# Fitting a nanobody around a phenylalanine on dynein light chain

A phenylalanine projects from a helix of this dynein light chain from Petrosaviidae, and the starting nanobody gathers several side chains around its ring. The structures here are modelled, so every effect on binding is a prediction rather than a measurement.

Target: MGTKGSQRLAVDGQRRRRSVSGTTIGAKQAAALLHVKVIAAEMAEFMQVHAFRSARRACAQQGDRFSTKQVASEIKKEFDKTYGPTWHCIVGTSFGSFVTHSRGCFLYFTMDNILIMLFMTRSHELLTS

Starting nanobody: QVQLQESGGGLVQAGGSLRLSCAASGSSFRIHPAGWYRQAPGKQRELVAVITPSSTDYADSVKGRFTISRDNAKNTVYLQMDSLRPEDTAVYYCNALNRRDPGKQYWGQGTQVTVSS

Structure prediction before any mutation:
């Protein structure tokens, strides 16, 4: 791992943009097993694997009447529970999007011909004291 | 600063067992979610096992042989590796997130596991 240490020296997010590479092979293997294609990712590999499995599970829970809203809700709830608020999930067959997301908290992928976009934002919190 | 330290690697005969540990330094950091990755010489790094507050998950190649676990009191994540095979030979890395900032990842330096036939 000749470059591993150097990539972690730049904890400044703006300076690390060019050094983030080569970490997707584990997520690609999981995506293949779960019939997922990743369109874009800024997310830890095991979070991506978690999202794929959560999406597969949410889709499998659908009955005869498939609901993209229910799939999105289940994925969002799982991520809020596991990683804290506030996650957003969009599921559809065709949509345009333009979002702002927290660093390292964005995933956009397809599964079974549906598009899934998952990302986190931080709420602006007013001080109460 | 949070630093992750892996330990427990070494040389073992095929069919043997090893237990890897990943400990975090830093009084406020909790190791979870966390994962184990491995990289063999000349190969790309692959995800091996993941533990979150609600679940565990494994690569198919290690399912039934490897077990990931966590000891919250020691702030340590473990990978129990049973029925080891020569193809499990690799450097094993711990990866963890800070729950307060899940977009930020932390990596250990790695521990070598060598399985002889």
């Amino acid at each position: 791992m000749g470059t591993k240490g150097s990539q972690r020296l730049a904890v400044d997010g703006q300076r690390r943009r060019r050094s983030v590479s080569g970490t997707t092979i584990g997520a690609k293997q999981a995506a293949a097993l779960l019939h997922v294609k990743v369109i874009a990712a800024e997310m830890a590999e095991f979070m991506q694997v978690h999202a794929f499995r959560s999406a597969r599970r949410a889709c499998a829970q659908q009955g005869d009447r498939f609901s993209t809203k229910q799939v999105a809700s289940e994925i969002k709830k799982e991520f809020d529970k596991t990683y804290g608020p506030t996650w957003h999930c969009i599921v559809g067959t065709s949509f345009g999007s333009f979002v702002t997301h927290s660093r390292g908290c964005f995933l956009y992928f397809t599964m079974d011909n549906i598009l899934i976009m998952l990302f986190m934002t931080r709420s602006h919190e007013l001080l109460t004291s | 600063q949070v630093q992750l330290q892996e330990s427990g690697g070494g040389l073992v005969q095929a069919g043997g067992s090893l237990r890897l540990s990943c400990a975090a330094s830093g009084s406020s950091f909790r190791i979870h979610p966390a994962g184990w990755y491995r990289q063999a010489p000349g190969k790309q790094r692959e995800l091996v096992a993941v533990i979150t507050p609600s679940s565990t998950d494994y690569a198919d190649s290690v399912k039934g042989r490897f077990t990931i676990s966590r000891d919250n009191a020691k702030n340590t994540v473990y990978l129990q590796m049973d029925s080891l095979r020569p193809e499990d030979t690799a450097v094993y890395y711990c990866n963890a997130l800070n729950r307060r900032d899940p977009g930020k990842q932390y990596w250990g330096q790695g521990t070598q596991v060598t399985v002889s036939s």

Numbering runs sequentially along each chain, without an antibody scheme. That phenylalanine is target Phe46, met by nanobody Pro33, Leu47, Val50, Asn95 and Leu97. Every substitution is in the nanobody, and each mutant is compared with the parent sequence, meaning the best design so far.

## Threonine in place of Ser54, leucine in place of Arg100

This pair leaves predicted binding about level, though the pose moves. In CDR2, Ser54 only grazes target Glu78, Lys81 and Thr82, and threonine finds no steady partner. Position 100 in CDR3 keeps its hydrogen bond to target Arg122, which uses backbone that leucine also supplies.

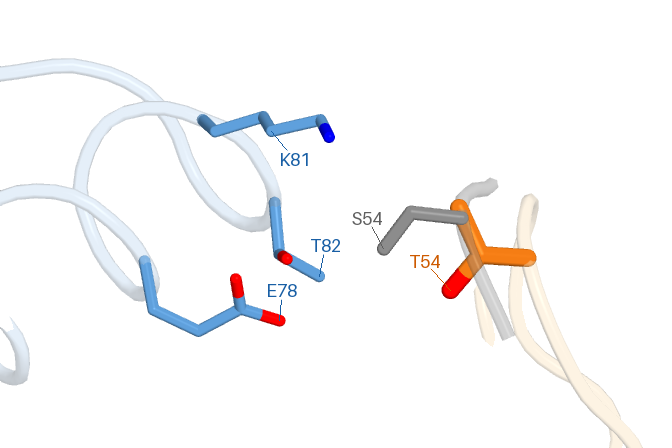
Threonine in place of Ser54 near target Glu78, Lys81 and Thr82, with the old side chain gray, the new one orange and the target's residues blue. Dashes in these pictures mark polar contacts in a single prediction; the discussion ignores those that don't recur across predictions.

## Phenylalanine in place of His32

With phenylalanine at this CDR1 position, the prediction hardly moves. Neither ring makes steady contact with the target in this pose.

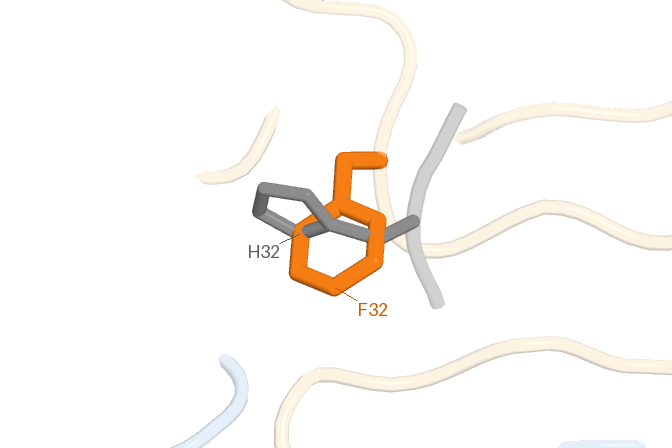
Phenylalanine in place of His32, with no target residue close enough to draw.

## Aspartate in place of Pro102

Aspartate comes out far behind in the prediction. Pro102 in CDR3 rests against target Tyr83 and Met120, whereas the mutant has no reliable pose. A charge is probably costly on this largely nonpolar patch, and the loop also loses proline's rigidity.

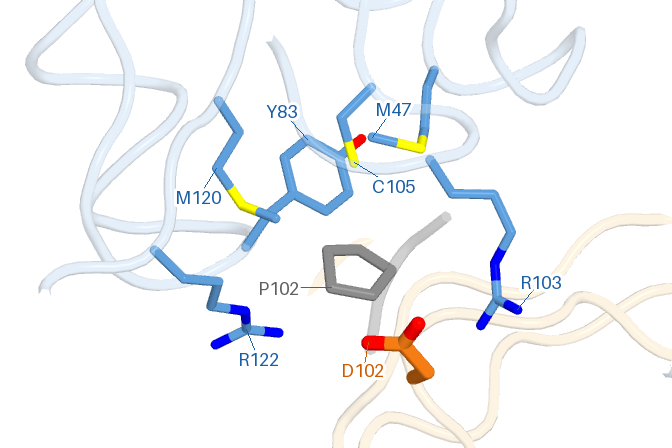
Aspartate in place of Pro102, laid onto the parent's pose near target Tyr83, Arg103 and Met120.

## Serine in place of Arg99, lysine in place of Pro102

These CDR3 substitutions are predicted to diminish binding greatly. The parent's Arg99 hydrogen-bonds to the backbone of target Lys81, but the mutant cannot be placed with confidence. Either change could contribute, although losing Pro102 alone has already proved costly in the model.

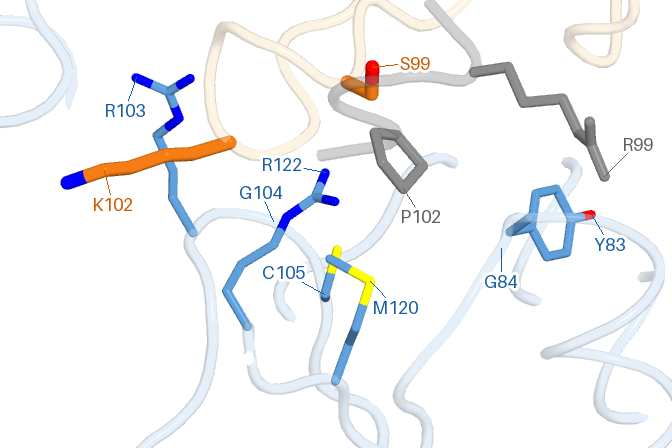
Serine in place of Arg99 and lysine in place of Pro102, laid onto the parent's pose near target Tyr83 and Met120.

## Lysine in place of Arg99, glutamine in place of Pro102

This mutant also falls far behind in the prediction, with no dependable pose. Lysine preserves the charge at 99 and glutamine is neutral, so I suspect the trouble at 102 goes beyond charge, though the pair cannot be separated.

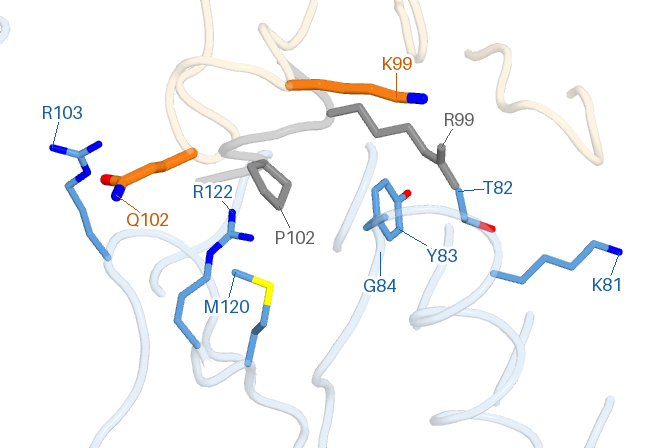
Lysine in place of Arg99 and glutamine in place of Pro102, laid onto the parent's pose near target Lys81, Tyr83 and Met120.

## Alanine in place of Gly103, glutamate in place of Gln105

The model expects weaker binding from this CDR3 pair. Nanobody Gly103 skims the target loop from Arg103 to Cys105, and nanobody Gln105 lies against target Ala44. The mutant's pose is uncertain, so lost flexibility and the added charge both remain possible causes.

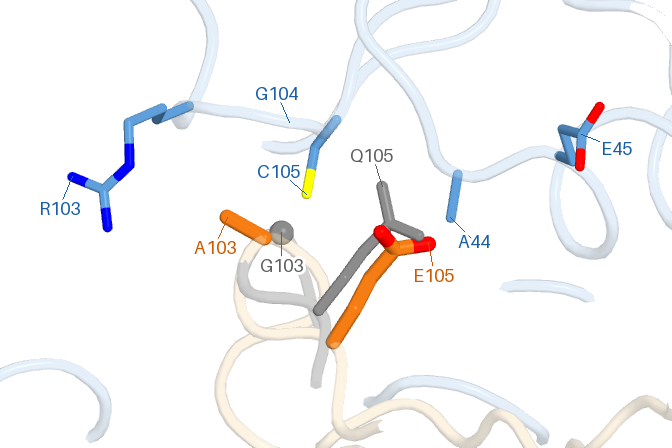
Alanine in place of Gly103 and glutamate in place of Gln105, near target Ala44, Glu45 and Arg103.

## Aspartate in place of Ser55, isoleucine in place of Leu97

Together these come out ahead in the prediction and enter the parent sequence. Ser55 in CDR2 has no steady partner, while aspartate forms a salt bridge with target Arg57. In CDR3, isoleucine keeps leucine's contacts with target Phe46 and Met47 but lets go of Tyr83.

The pose shifts too. Nanobody Tyr37 gains a hydrogen bond to target Glu45, Thr52 reaches target His50 and Pro33 reaches target Thr82, while nanobody Leu47 leaves the phenylalanine. Neither substitution can take the credit alone.

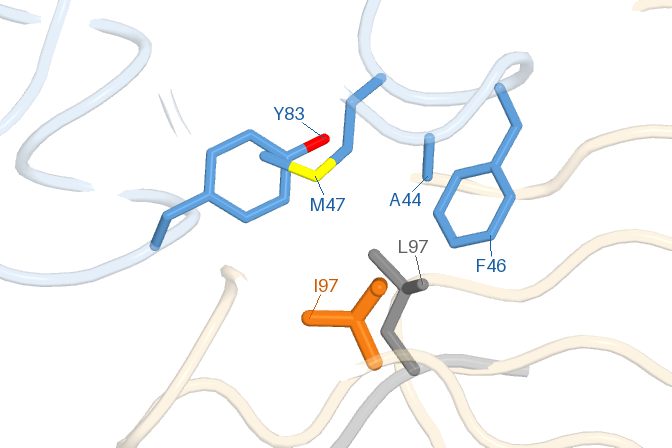
Isoleucine in place of Leu97 beside target Phe46, Met47 and Tyr83.

## Glutamate in place of Arg100

Reversing this charge makes little predicted difference. Arg100 now only brushes target Arg122, and glutamate has no lasting contact, so the side chain seems peripheral.

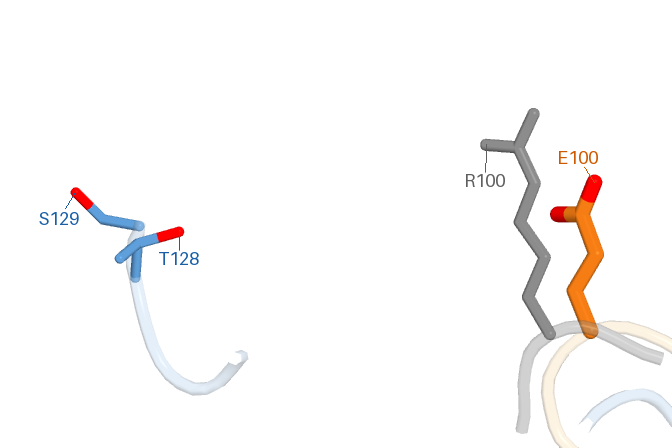
Glutamate in place of Arg100 near target Thr128 and Ser129.

## Isoleucine in place of Val50

Isoleucine ties with the parent in the prediction. The larger CDR2 side chain stays on target Phe46 and adds Val49, and nanobody Leu47 returns to the ring. The extra contact brings no evident benefit.

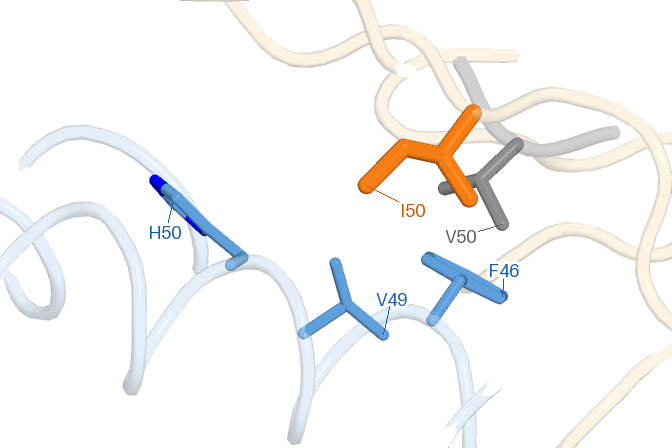
Isoleucine in place of Val50 beside target Phe46, Val49 and His50.

## Arginine in place of Gly35

Arginine here is predicted to diminish binding. Gly35 in CDR1 is only in glancing contact with target Phe46. Arginine presses against the ring, but the pose shifts, nanobody Pro33 and Val50 lose it, and Tyr37 loses its bond to target Glu45. Glycine probably leaves room that the ring needs.

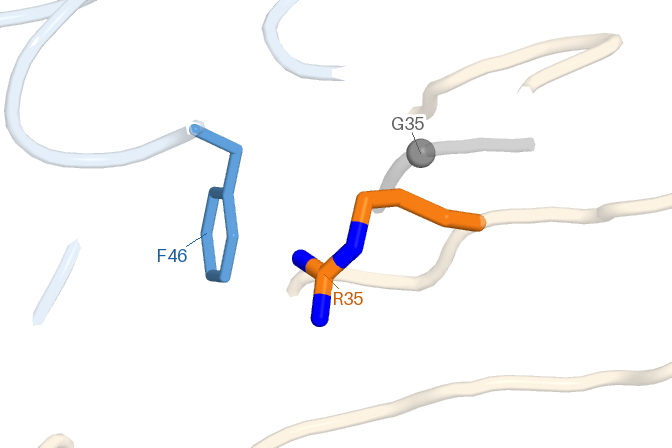
Arginine in place of Gly35 beside target Phe46.

## Phenylalanine in place of Gln105

This mutant comes out behind in the prediction. Both side chains lie against target Ala44, so the contacts do not explain the drop.

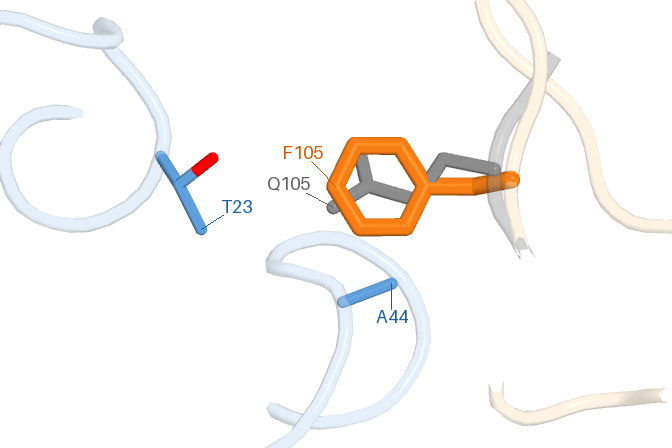
Phenylalanine in place of Gln105 near target Thr23 and Ala44, with the parent laid onto the new pose.

## Tyrosine in place of Pro33

Predicted binding holds steady with tyrosine. Pro33 in CDR1 touches target Phe46, Thr82 and Tyr83, and tyrosine retains only Phe46. In the shifted pose, CDR2 loses contacts including the Asp55 salt bridge, while nanobody Val50 and Pro102 gain target Ile25 and Met47, respectively. These changes may offset each other.

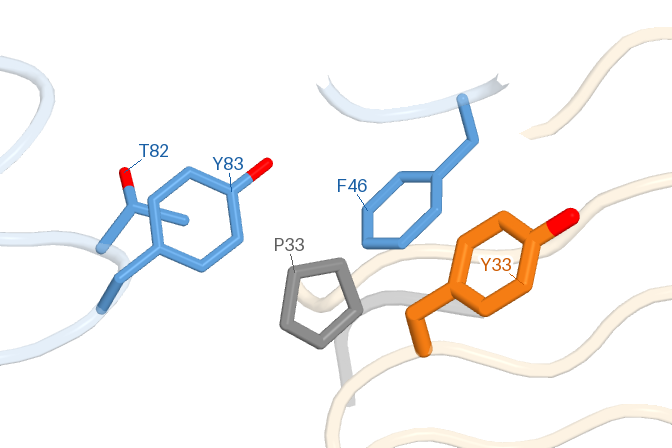
Tyrosine in place of Pro33 near target Phe46, Thr82 and Tyr83.

## Methionine in place of Arg99

Methionine neither boosts nor diminishes predicted binding. Arginine leans on target Thr82, whereas methionine just grazes Thr82 and Tyr83. Nanobody Pro33 loses its contacts as neighboring Ala34 meets target Phe46. A positive charge at 99 appears dispensable in this parent.

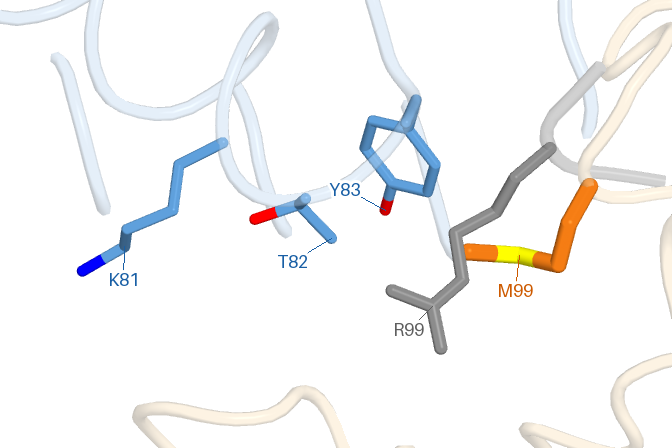
Methionine in place of Arg99 near target Lys81, Thr82 and Tyr83.

## Isoleucine in place of Pro102

Isoleucine falls behind in the prediction. It keeps proline's contacts with target Tyr83, Cys105 and Met120 and adds Trp87, but nanobody Arg99 slips off target Thr82. Since even a nonpolar replacement falls short, proline's compact ring or its hold on the loop probably matters.

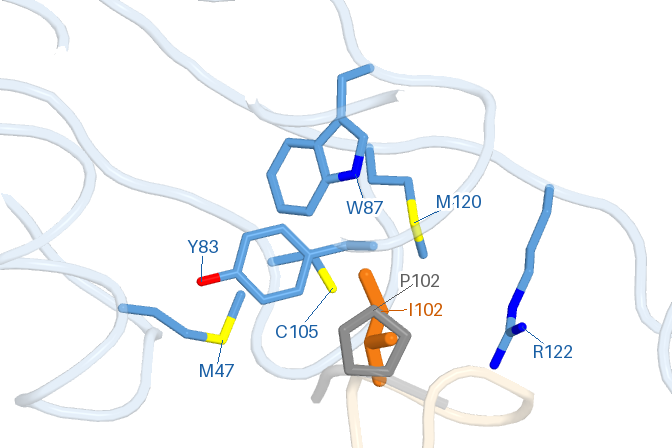
Isoleucine in place of Pro102 among target Tyr83, Trp87, Cys105 and Met120.

## Isoleucine in place of Thr52

This CDR2 substitution is predicted to boost binding and joins the parent sequence. Threonine contacts target His50, and isoleucine extends to Arg53 as well. Nanobody Pro53 also settles against that histidine, and Asp55 switches its salt bridge from target Arg57 to Arg53. A larger nonpolar side chain plausibly covers this helix face better.

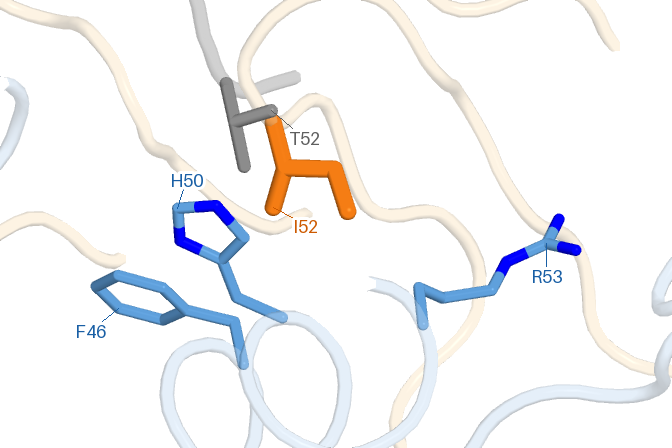
Isoleucine in place of Thr52 near target Phe46, His50 and Arg53.

## Alanine in place of Pro33

Alanine comes out ahead in the prediction and is carried forward. It keeps target Phe46 and gives up Tyr83, and the nanobody repositions. Its His32 now hydrogen-bonds to the backbone of target Thr82, its Tyr37 trades target Glu45 for the backbone of Phe46, and its Leu47 regains the ring, although Pro53 loses its contacts. Given the level result with tyrosine, removing proline seems insufficient, and alanine's small size may permit the new fit.

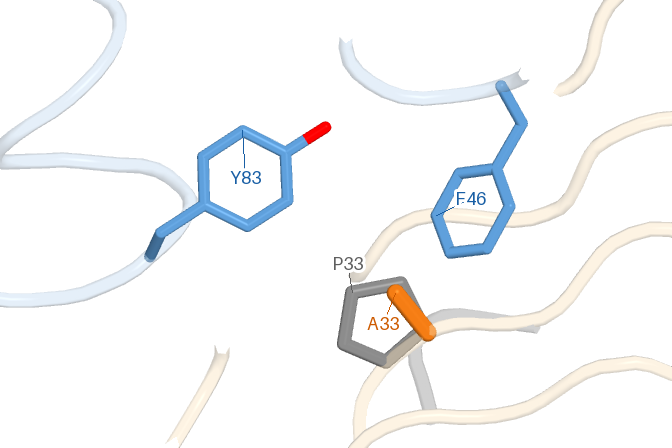
Alanine in place of Pro33 near target Phe46 and Tyr83, with the parent laid onto the new pose.

## Tryptophan in place of Ala59, leucine in place of Arg99

The pair is predicted to diminish binding. Ala59 in CDR2 scarcely reaches target Ile25, while tryptophan lies against target Val49 and Arg53. Leucine swaps arginine's light contacts along target Lys81 to Pro85 for a firmer one with Tyr83. However, the pose moves and nanobody Asp57 loses its salt bridge to target Arg53. That loss may outweigh the gains, but neither substitution is isolated.

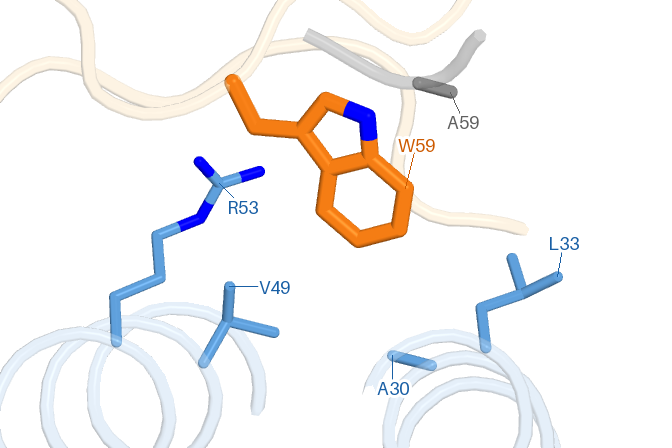
Tryptophan in place of Ala59 near target Val49 and Arg53, with the parent laid onto the new pose.

## Phenylalanine in place of His32, alongside Ala33

On this parent, phenylalanine comes out far behind in the prediction. It rests against target Thr82 and Tyr83 but cannot make histidine's hydrogen bond to the Thr82 backbone. The same substitution was neutral when His32 had no partner, so that bond is the likely difference.

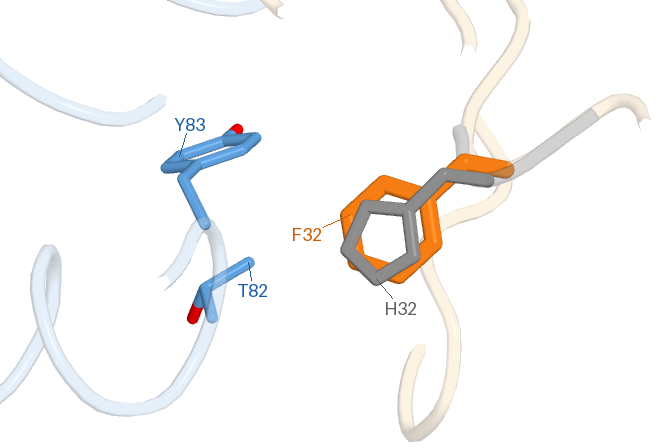
Phenylalanine in place of His32 beside target Thr82 and Tyr83.

## What this target wants from a binder

The best design carries Ala33, Ile52, Asp55 and Ile97. It comes out far ahead of the start in the prediction, with a confidently modelled interface.

Final nanobody: QVQLQESGGGLVQAGGSLRLSCAASGSSFRIHAAGWYRQAPGKQRELVAVIIPSDTDYADSVKGRFTISRDNAKNTVYLQMDSLRPEDTAVYYCNAINRRDPGKQYWGQGTQVTVSS

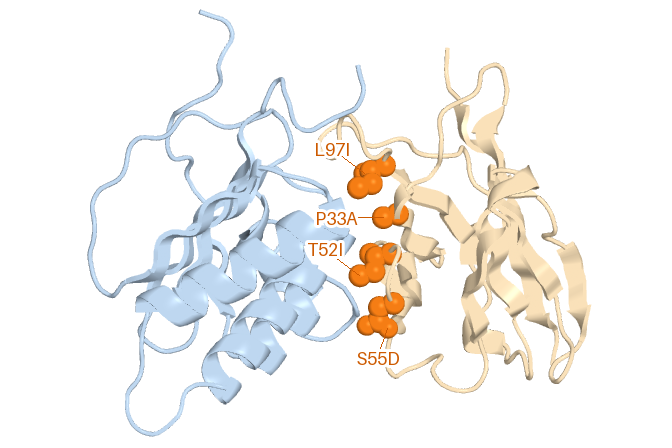
The final complex, with the target pale blue, the nanobody pale orange and side chains that differ from the start as orange spheres.

The predictions favor a nonpolar cradle for target Phe46, made from nanobody Ala33, Leu47, Val50 and Ile97, with Gly35 leaving room. Target Tyr83 is met by the same Ile97 and by Pro102, which also covers target Met120 and outperforms every replacement tried. Isoleucine is preferred to threonine at nanobody position 52, where it ends up against target Thr82.

Around this core, the model favors keeping polar partners: nanobody His32 for the backbone of target Thr82, Tyr37 for the backbone of target Phe46, and Asp57 for target Arg53. Asp55 arrives in a favorable pair but has no steady contact in the final model, and positions 99 and 100 tolerate some change.

The predictions argue against replacing the nanobody's Pro102, putting arginine at 35 or phenylalanine at 105, and removing His32 once it has a partner. Added contact is a poor guide by itself, especially when it displaces an existing hydrogen bond or salt bridge.